A nanobody against a CARD domain-containing protein

A helical glutamate lies in the middle of the site, where the binder surrounds it with a phenylalanine, a tyrosine, a valine and an alanine. It belongs to a CARD domain-containing protein from Pseudocrenilabrinae, and the binder is a nanobody. Every structure and outcome here is a computed view of the interface, not a laboratory measurement.

Target sequence: FAGASVAKNHFVDERRSKLIQRVSNITPILDDLLQKDFIDEEVYADIRAHKTSQEKMRNLLSHIVKDGDTSKEAFYQVLRKHQKMLIENLIQNSTK

Starting nanobody: EVQLQASGGGLVQPGGSLRLSCAASGITSSIVAVSWYRQAPGKQREVVATIFPKDKTDYQDSVEGRFTISRDMAKNTVYLQMNSLKPEDTAVYFCNAAVNLSDFVYYWGQGTQVTVSS

Structure prediction before any mutation:
Amino acid sequence: FAGASVAKNHFVDERRSKLIQRVSNITPILDDLLQKDFIDEEVYADIRAHKTSQEKMRNLLSHIVKDGDTSKEAFYQVLRKHQKMLIENLIQNSTK
Amino acid sequence: EVQLQASGGGLVQPGGSLRLSCAASGITSSIVAVSWYRQAPGKQREVVATIFPKDKTDYQDSVEGRFTISRDMAKNTVYLQMNSLKPEDTAVYFCNAAVNLSDFVYYWGQGTQVTVSS
Repeated sequence: FAGASVAKNHFVDERRSKLIQRVSNITPILDDLLQKDFIDEEVYADIRAHKTSQEKMRNLLSHIVKDGDTSKEAFYQVLRKHQKMLIENLIQNSTK
Repeated sequence: EVQLQASGGGLVQPGGSLRLSCAASGITSSIVAVSWYRQAPGKQREVVATIFPKDKTDYQDSVEGRFTISRDMAKNTVYLQMNSLKPEDTAVYFCNAAVNLSDFVYYWGQGTQVTVSS
């Protein structure tokens, strides 16, 4: 565990499709992101207006990726908190 | 390249306090976030607290209100103040820096043992 781990792109970029397909309870994630000012009230309301979890996640990721690396990392940490098992599974099942 | 030096672990009684330190050196301007993780024997590593730019913070639910993450910009050091410690907080604590240079890289410090027991 000591030392560095390297990825070409951020986890949320590399796992986009899996996150869209498999994250279902998005509300706690949105609440945390809003509280930390990584999304604003307009974005929060817009995402919640979508009917399916897939559309909500797709639109959330669009905002996060556009905002840059700090927002990606904040989202990743929020995912690790609220979706522990899924995120650990996606880490263990690396790409290739 | 970023190097992290974690310290401040020890043995403490339940209800006690410890302050962990994570000193960063190297190219620290590219750090995107600093986190503390912990790993208890036989368990997976879990994030405990994270500090982002503008001192925005996030905590695991089980430690919120008891632990405080902070930083001293002049010393390039991130702290984890741990109050009201419980036996379930016993773990090896690791600091982690998320860094964006040419690739996205996580740097890990060496672990520091925290033991809470009577």

That glutamate is the target's Glu73. The binder's CDR1 and CDR2 loops face its helix, while CDR3 also runs along the target's N-terminal segment. Each trial mutates the incumbent, the best binder so far.

Following Ser35→Lys + Phe52→Glu + Asp58→Glu + Val105→Asn, predicted binding is greatly reduced. In the incumbent, Phe52 lies against the target's Phe38, Thr70, Glu73, Ala74 and Gln77, and Asp58 forms salt bridges to target Lys36 and Lys81. Ser35 grazes target Gln77, and Val105 rests on target Val6. The variant cannot be placed reliably. A carboxylate beside Glu73 is a plausible cause, but the mutations are not separated.

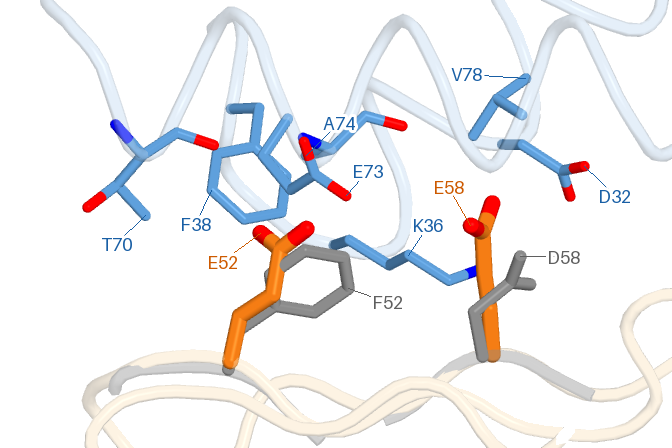
Phe52→Glu and Asp58→Glu overlaid on the incumbent's pose, with old side chains gray, new ones orange, and target residues including Lys36, Phe38 and Glu73 blue. Throughout, dashed lines are the polar contacts of just the one model drawn; the text counts only contacts that most of the models share.

The next trial models Thr50→Ser, which appears to leave binding unaffected. Threonine in CDR2 packs against target Gln77, whereas serine, a methyl group smaller, only brushes it. That packing seems to contribute little, and the incumbent keeps Thr50.

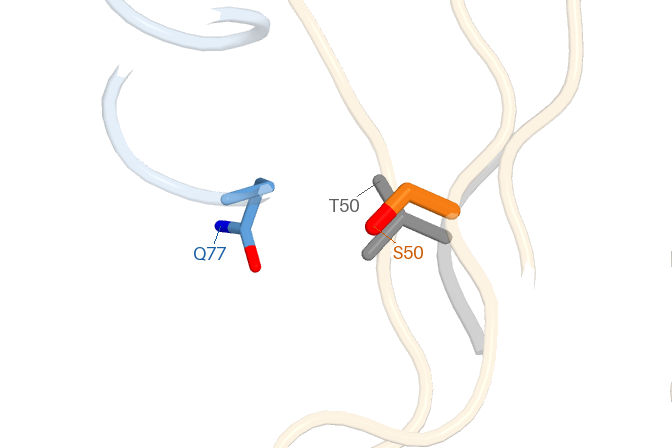
Thr50→Ser beside target Gln77.

For the Phe52→Asn variant, predicted affinity declines. A small polar amide replaces the ring between target Phe38 and the Glu73 helix, and no dependable pose emerges. The inference is that this patch favors a broad nonpolar surface.

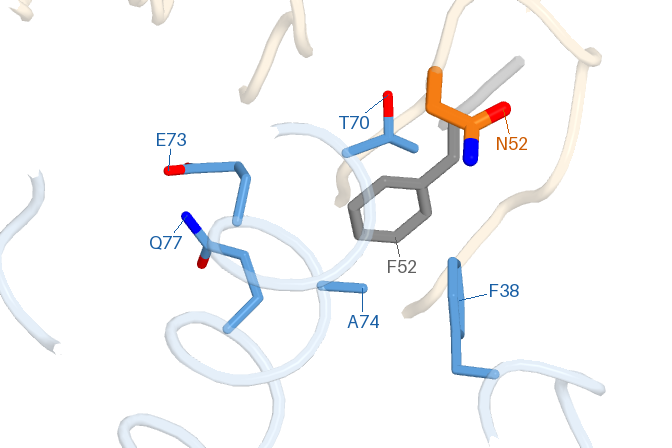
Phe52→Asn with target Phe38, Thr70, Glu73, Ala74 and Gln77.

Next comes Tyr59→Asn, and computed affinity is maintained. Either residue at this CDR2 position makes a backbone hydrogen bond to target Lys81, which probably explains why the side chain matters so little. The incumbent stays.

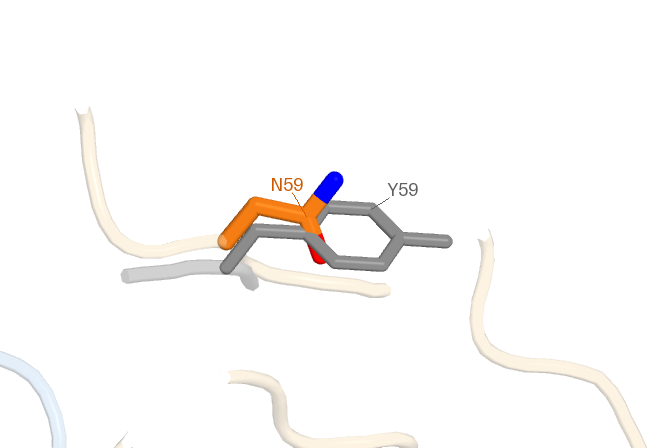
Tyr59→Asn, with no target residue near enough to draw.

Owing to Tyr106→Leu, the modeled complex weakens sharply. This CDR3 tyrosine pairs its backbone with target Ser5, lies against target Glu73 and Tyr76, and hydrogen-bonds to the glutamate. The variant has no well-defined placement, presumably because leucine offers neither a flat ring nor a hydroxyl.

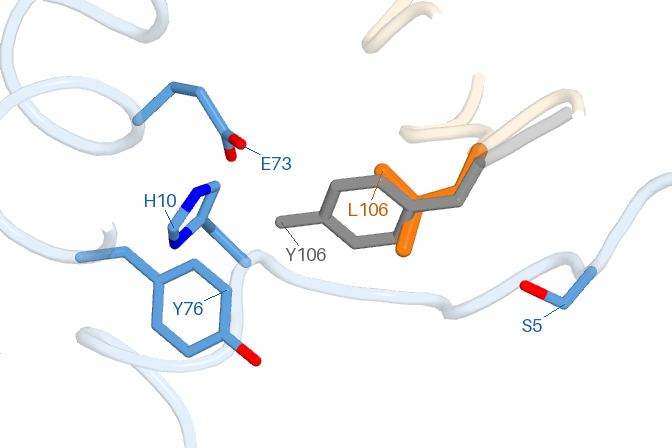
Tyr106→Leu with target Ser5, His10, Glu73 and Tyr76.

Following Phe52→Arg, predicted binding falls steeply. Arginine might seem a natural partner for target Glu73, yet the binder no longer docks convincingly. A flexible, charged chain is apparently a poor substitute for a ring that also covers target Phe38 and Ala74.

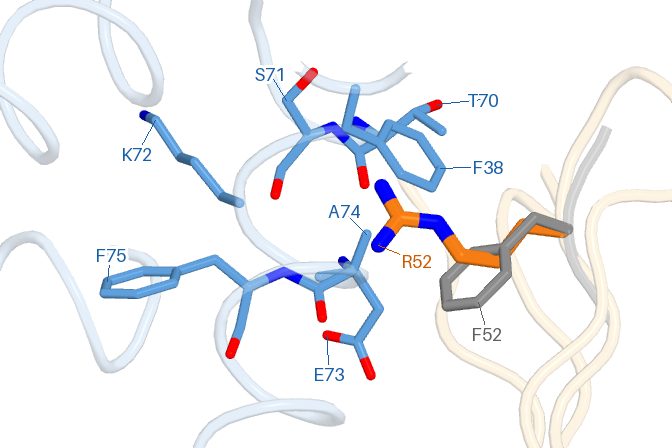
Phe52→Arg overlaid on the incumbent's pose, near target Phe38, Thr70, Glu73 and Ala74.

The mutation modeled next is Phe104→Leu, and it appears to impair binding. In CDR3, Phe104 pairs its backbone with target Ala7 and rests on target His10. The variant's contacts are uncertain, but leucine could make the same backbone bond, so the loss points to the ring.

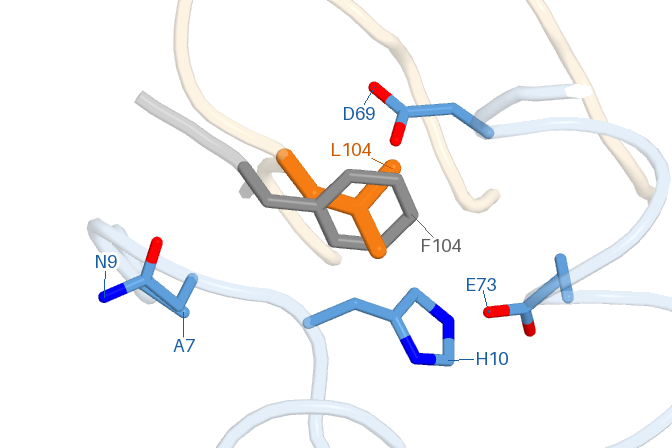
Phe104→Leu with target Ala7, Asn9, His10, Asp69 and Glu73.

For the Phe104→Ala variant, expected affinity declines severely, again without a trustworthy pose. Only a methyl group remains to face target His10. Alanine costs more than leucine, suggesting that this position needs bulk.

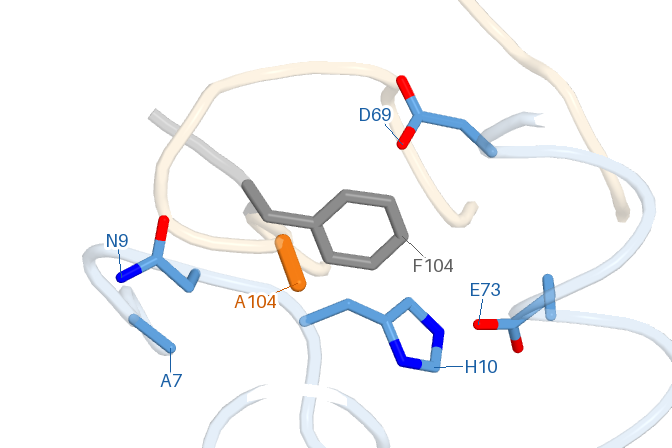
Phe104→Ala overlaid on the incumbent's pose, near target Ala7, Asn9, His10 and Asp69.

The next trial is Ala33→Arg, and predicted affinity worsens. This CDR1 alanine only just reaches target Glu73. With arginine the arrangement is unresolved; perhaps the long side chain has too little room to turn opposite charges into a salt bridge.

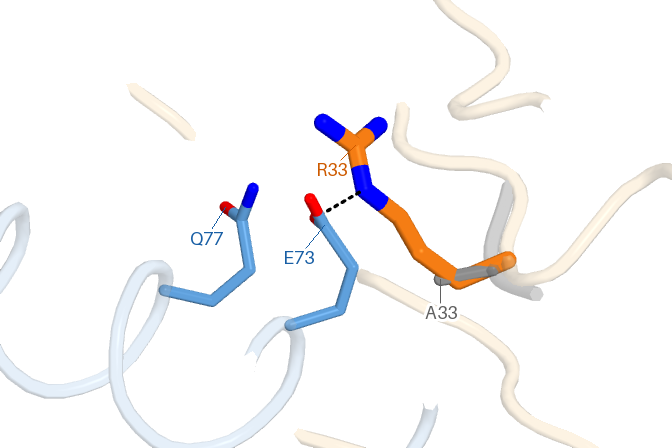
Ala33→Arg beside target Glu73 and Gln77.

With Val32→Pro, the computed complex weakens. The CDR1 valine sits against target Asp69, Thr70 and Glu73, and the variant finds no settled position. Proline restricts the backbone and removes its amide hydrogen, so it may distort the loop as well as alter the packing.

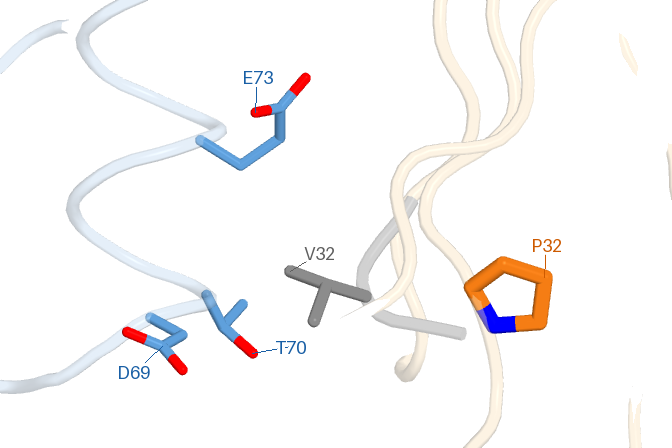
Val32→Pro with target Asp69, Thr70 and Glu73.

Following Phe52→Leu + Lys56→Glu + Tyr59→His + Tyr106→Leu, predicted binding is much reduced. The binder loses the rings flanking target Glu73, reverses a charge beside target Phe38 and changes the residue whose backbone binds target Lys81. No reliable interface remains. Tyr106→Leu is very costly alone and could suffice as an explanation.

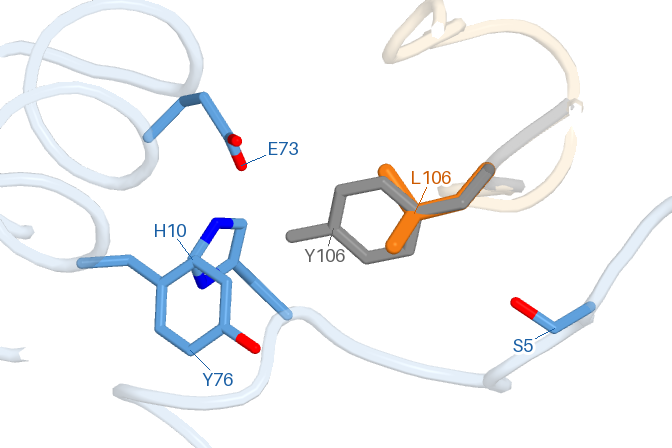
Tyr106→Leu overlaid on the incumbent's pose, with target Ser5, His10, Glu73 and Tyr76.

Modeled by itself, Lys56→Asp appears to impair binding. The CDR2 lysine lies along target Phe38, while the variant's contacts cannot be assigned. Aspartate lacks the long aliphatic stem and may also be repelled by the neighboring target Asp37.

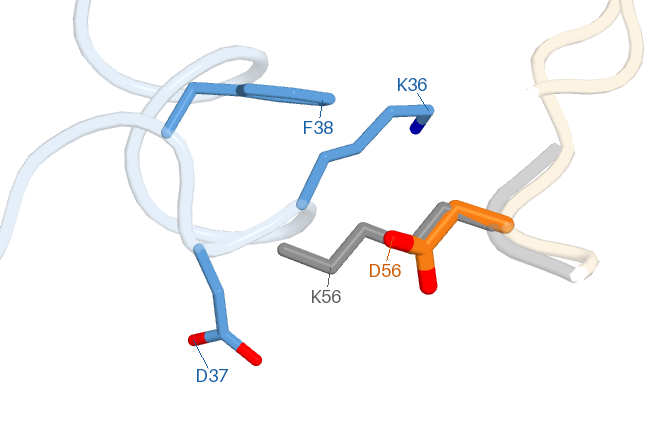
Lys56→Asp with target Lys36, Asp37 and Phe38.

For the Thr50→Asn + Asp58→Arg + Asn100→Ile + Phe104→Ile variant, computed affinity drops heavily. No clear pose results, and several causes are possible. Arginine puts positive charge where Asp58 pairs with target Lys36 and Lys81, and Ile100 lacks the polar side chain of Asn100, which hydrogen-bonds to target Asp69. The ring against target His10 and the threonine against target Gln77 also go.

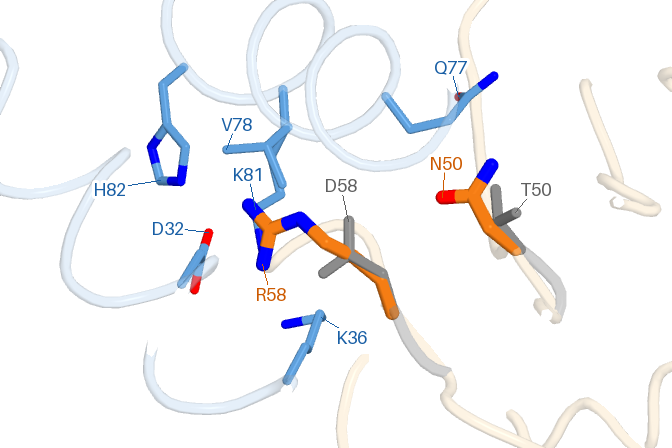
Asp58→Arg and Thr50→Asn overlaid on the incumbent's pose, near target Asp32, Lys36, Gln77 and Lys81.

Next comes Phe104→Trp, and predicted affinity improves. Tryptophan keeps the backbone bond to target Ala7 and the contact with His10, and extends to the target's Asn9 and Asp69. The larger ring seems to bridge the N-terminal segment and the helix, consistent with the losses for leucine and alanine. This variant becomes the incumbent.

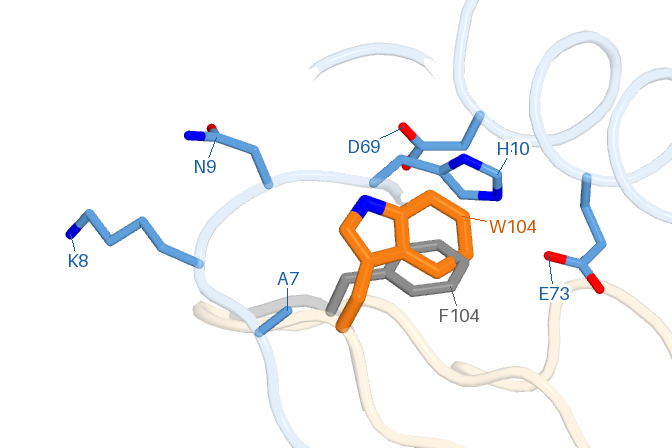
Phe104→Trp with target Ala7, Asn9, His10 and Asp69.

Owing to Tyr106→Phe, the modeled complex weakens. In the new incumbent, Tyr106 hydrogen-bonds to target His10 and Glu73. Phenylalanine retains the backbone pairing with target Ser5 but loses those bonds, along with the packing against target Glu73 and Tyr76. The hydroxyl probably holds the ring in place, and tyrosine stays.

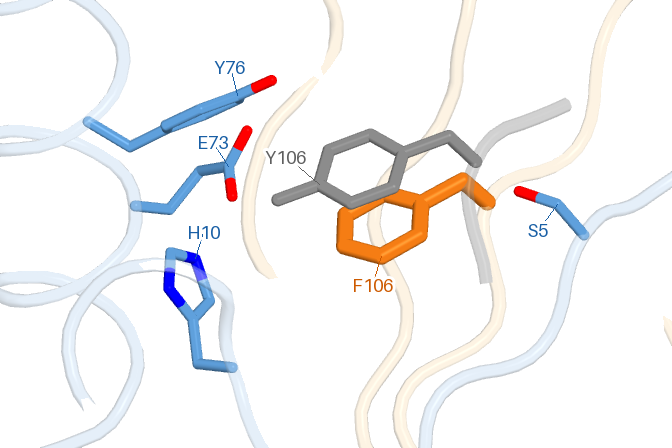
Tyr106→Phe with target Ser5, His10, Glu73 and Tyr76.

Following Ser102→Gly + Asp103→Tyr + Val105→Ala + Tyr107→Ile, predicted binding is enhanced. Within CDR3, Gly102 skims target Lys8 as serine does, and Tyr103 keeps the aspartate's contact with target Val6 but not with Ala7. Ala105 and Ile107 touch target Val6 and Ala4, respectively, more lightly than their predecessors. These contacts do not explain the gain, and no single mutation can be credited. All four pass into the incumbent.

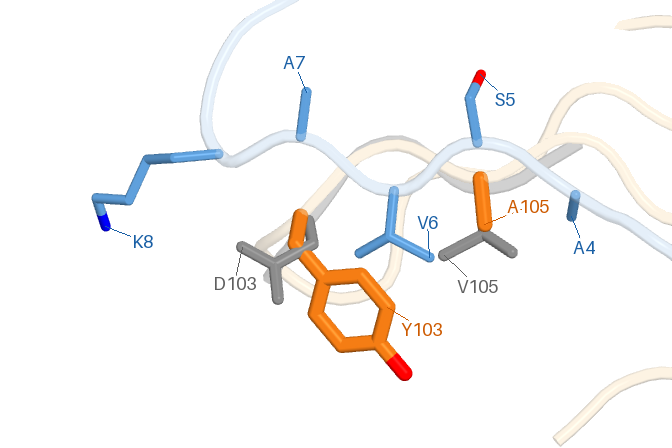
Asp103→Tyr and Val105→Ala along target Ala4 to Lys8.

The next trial models Pro53→Gly, which appears to enhance binding. Glycine gives up most of the proline's contact with target Thr70, and its neighbors shift: binder Phe52 trades target Thr70 for Gln77, and binder Val32 trades target Glu73 for Thr70. A more flexible CDR2 may let them settle better on the helix. Gly53 is carried forward.

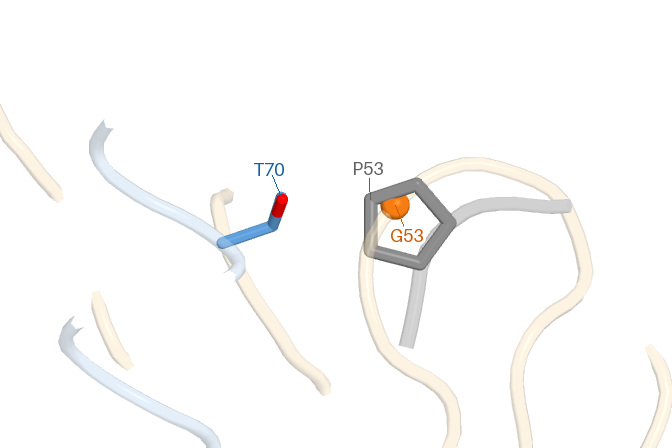
Pro53→Gly beside target Thr70.

For the Tyr103→Val variant, expected affinity holds steady. Valine preserves the contact with target Val6 and adds one with target Lys8, so an aromatic ring seems unnecessary here. The incumbent keeps Tyr103.

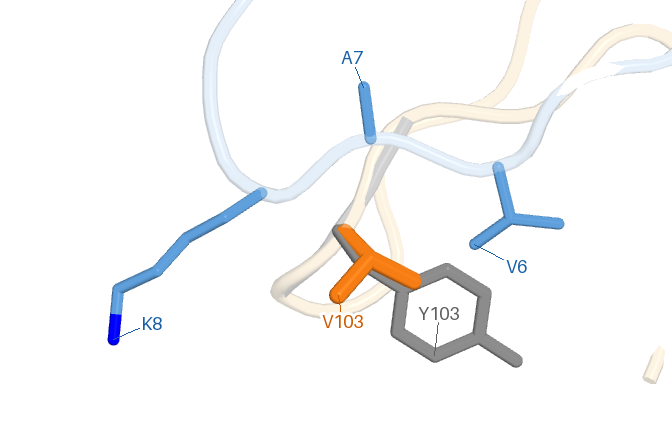
Tyr103→Val with target Val6, Ala7 and Lys8.

The best design overall carries Pro53→Gly + Ser102→Gly + Asp103→Tyr + Phe104→Trp + Val105→Ala + Tyr107→Ile. It is predicted to bind far better than the starting nanobody, and its interface is modeled with confidence.

Final sequence: EVQLQASGGGLVQPGGSLRLSCAASGITSSIVAVSWYRQAPGKQREVVATIFGKDKTDYQDSVEGRFTISRDMAKNTVYLQMNSLKPEDTAVYFCNAAVNLGYWAYIWGQGTQVTVSS

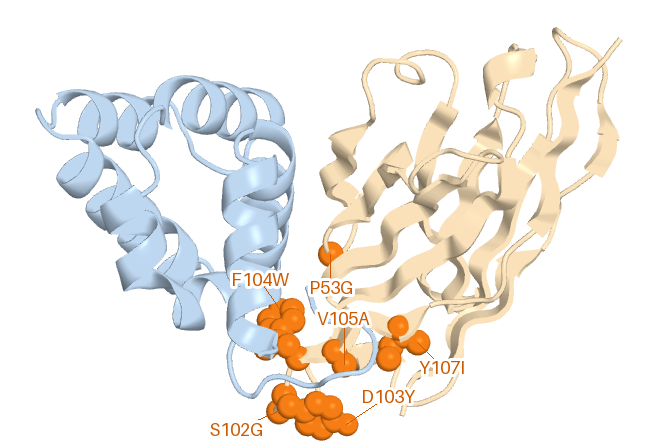
The final complex, with the target pale blue, the binder pale orange and the side chains that differ from the start as orange spheres.

The predictions favor a binder anchored by aromatic side chains: Phe52 between target Phe38 and the Glu73 helix, Trp104 across target Asn9, His10 and Asp69, and Tyr106 against target Tyr76 with its hydroxyl bonded to Glu73. Around them, the favored design keeps Val32 on target Asp69 and Thr70, and Lys56 on target Asp37 and Phe38. It also keeps Asp58 between target Lys36 and Lys81, and Asn100 bonded to target Asp69, although neither is tested alone. Glycine is preferred to proline at binder position 53, while positions 50, 59 and 103 allow some variation.

The same predictions disfavor smaller side chains at binder position 104, polar or charged replacements at 52, and loss of the hydroxyl or ring at 106, as well as proline at 32 and aspartate at 56. Arginine at 33 or 52 is also disfavored: in these models, the target's central glutamate is better met by close packing and a neutral hydrogen-bond donor than by an opposing charge at either position.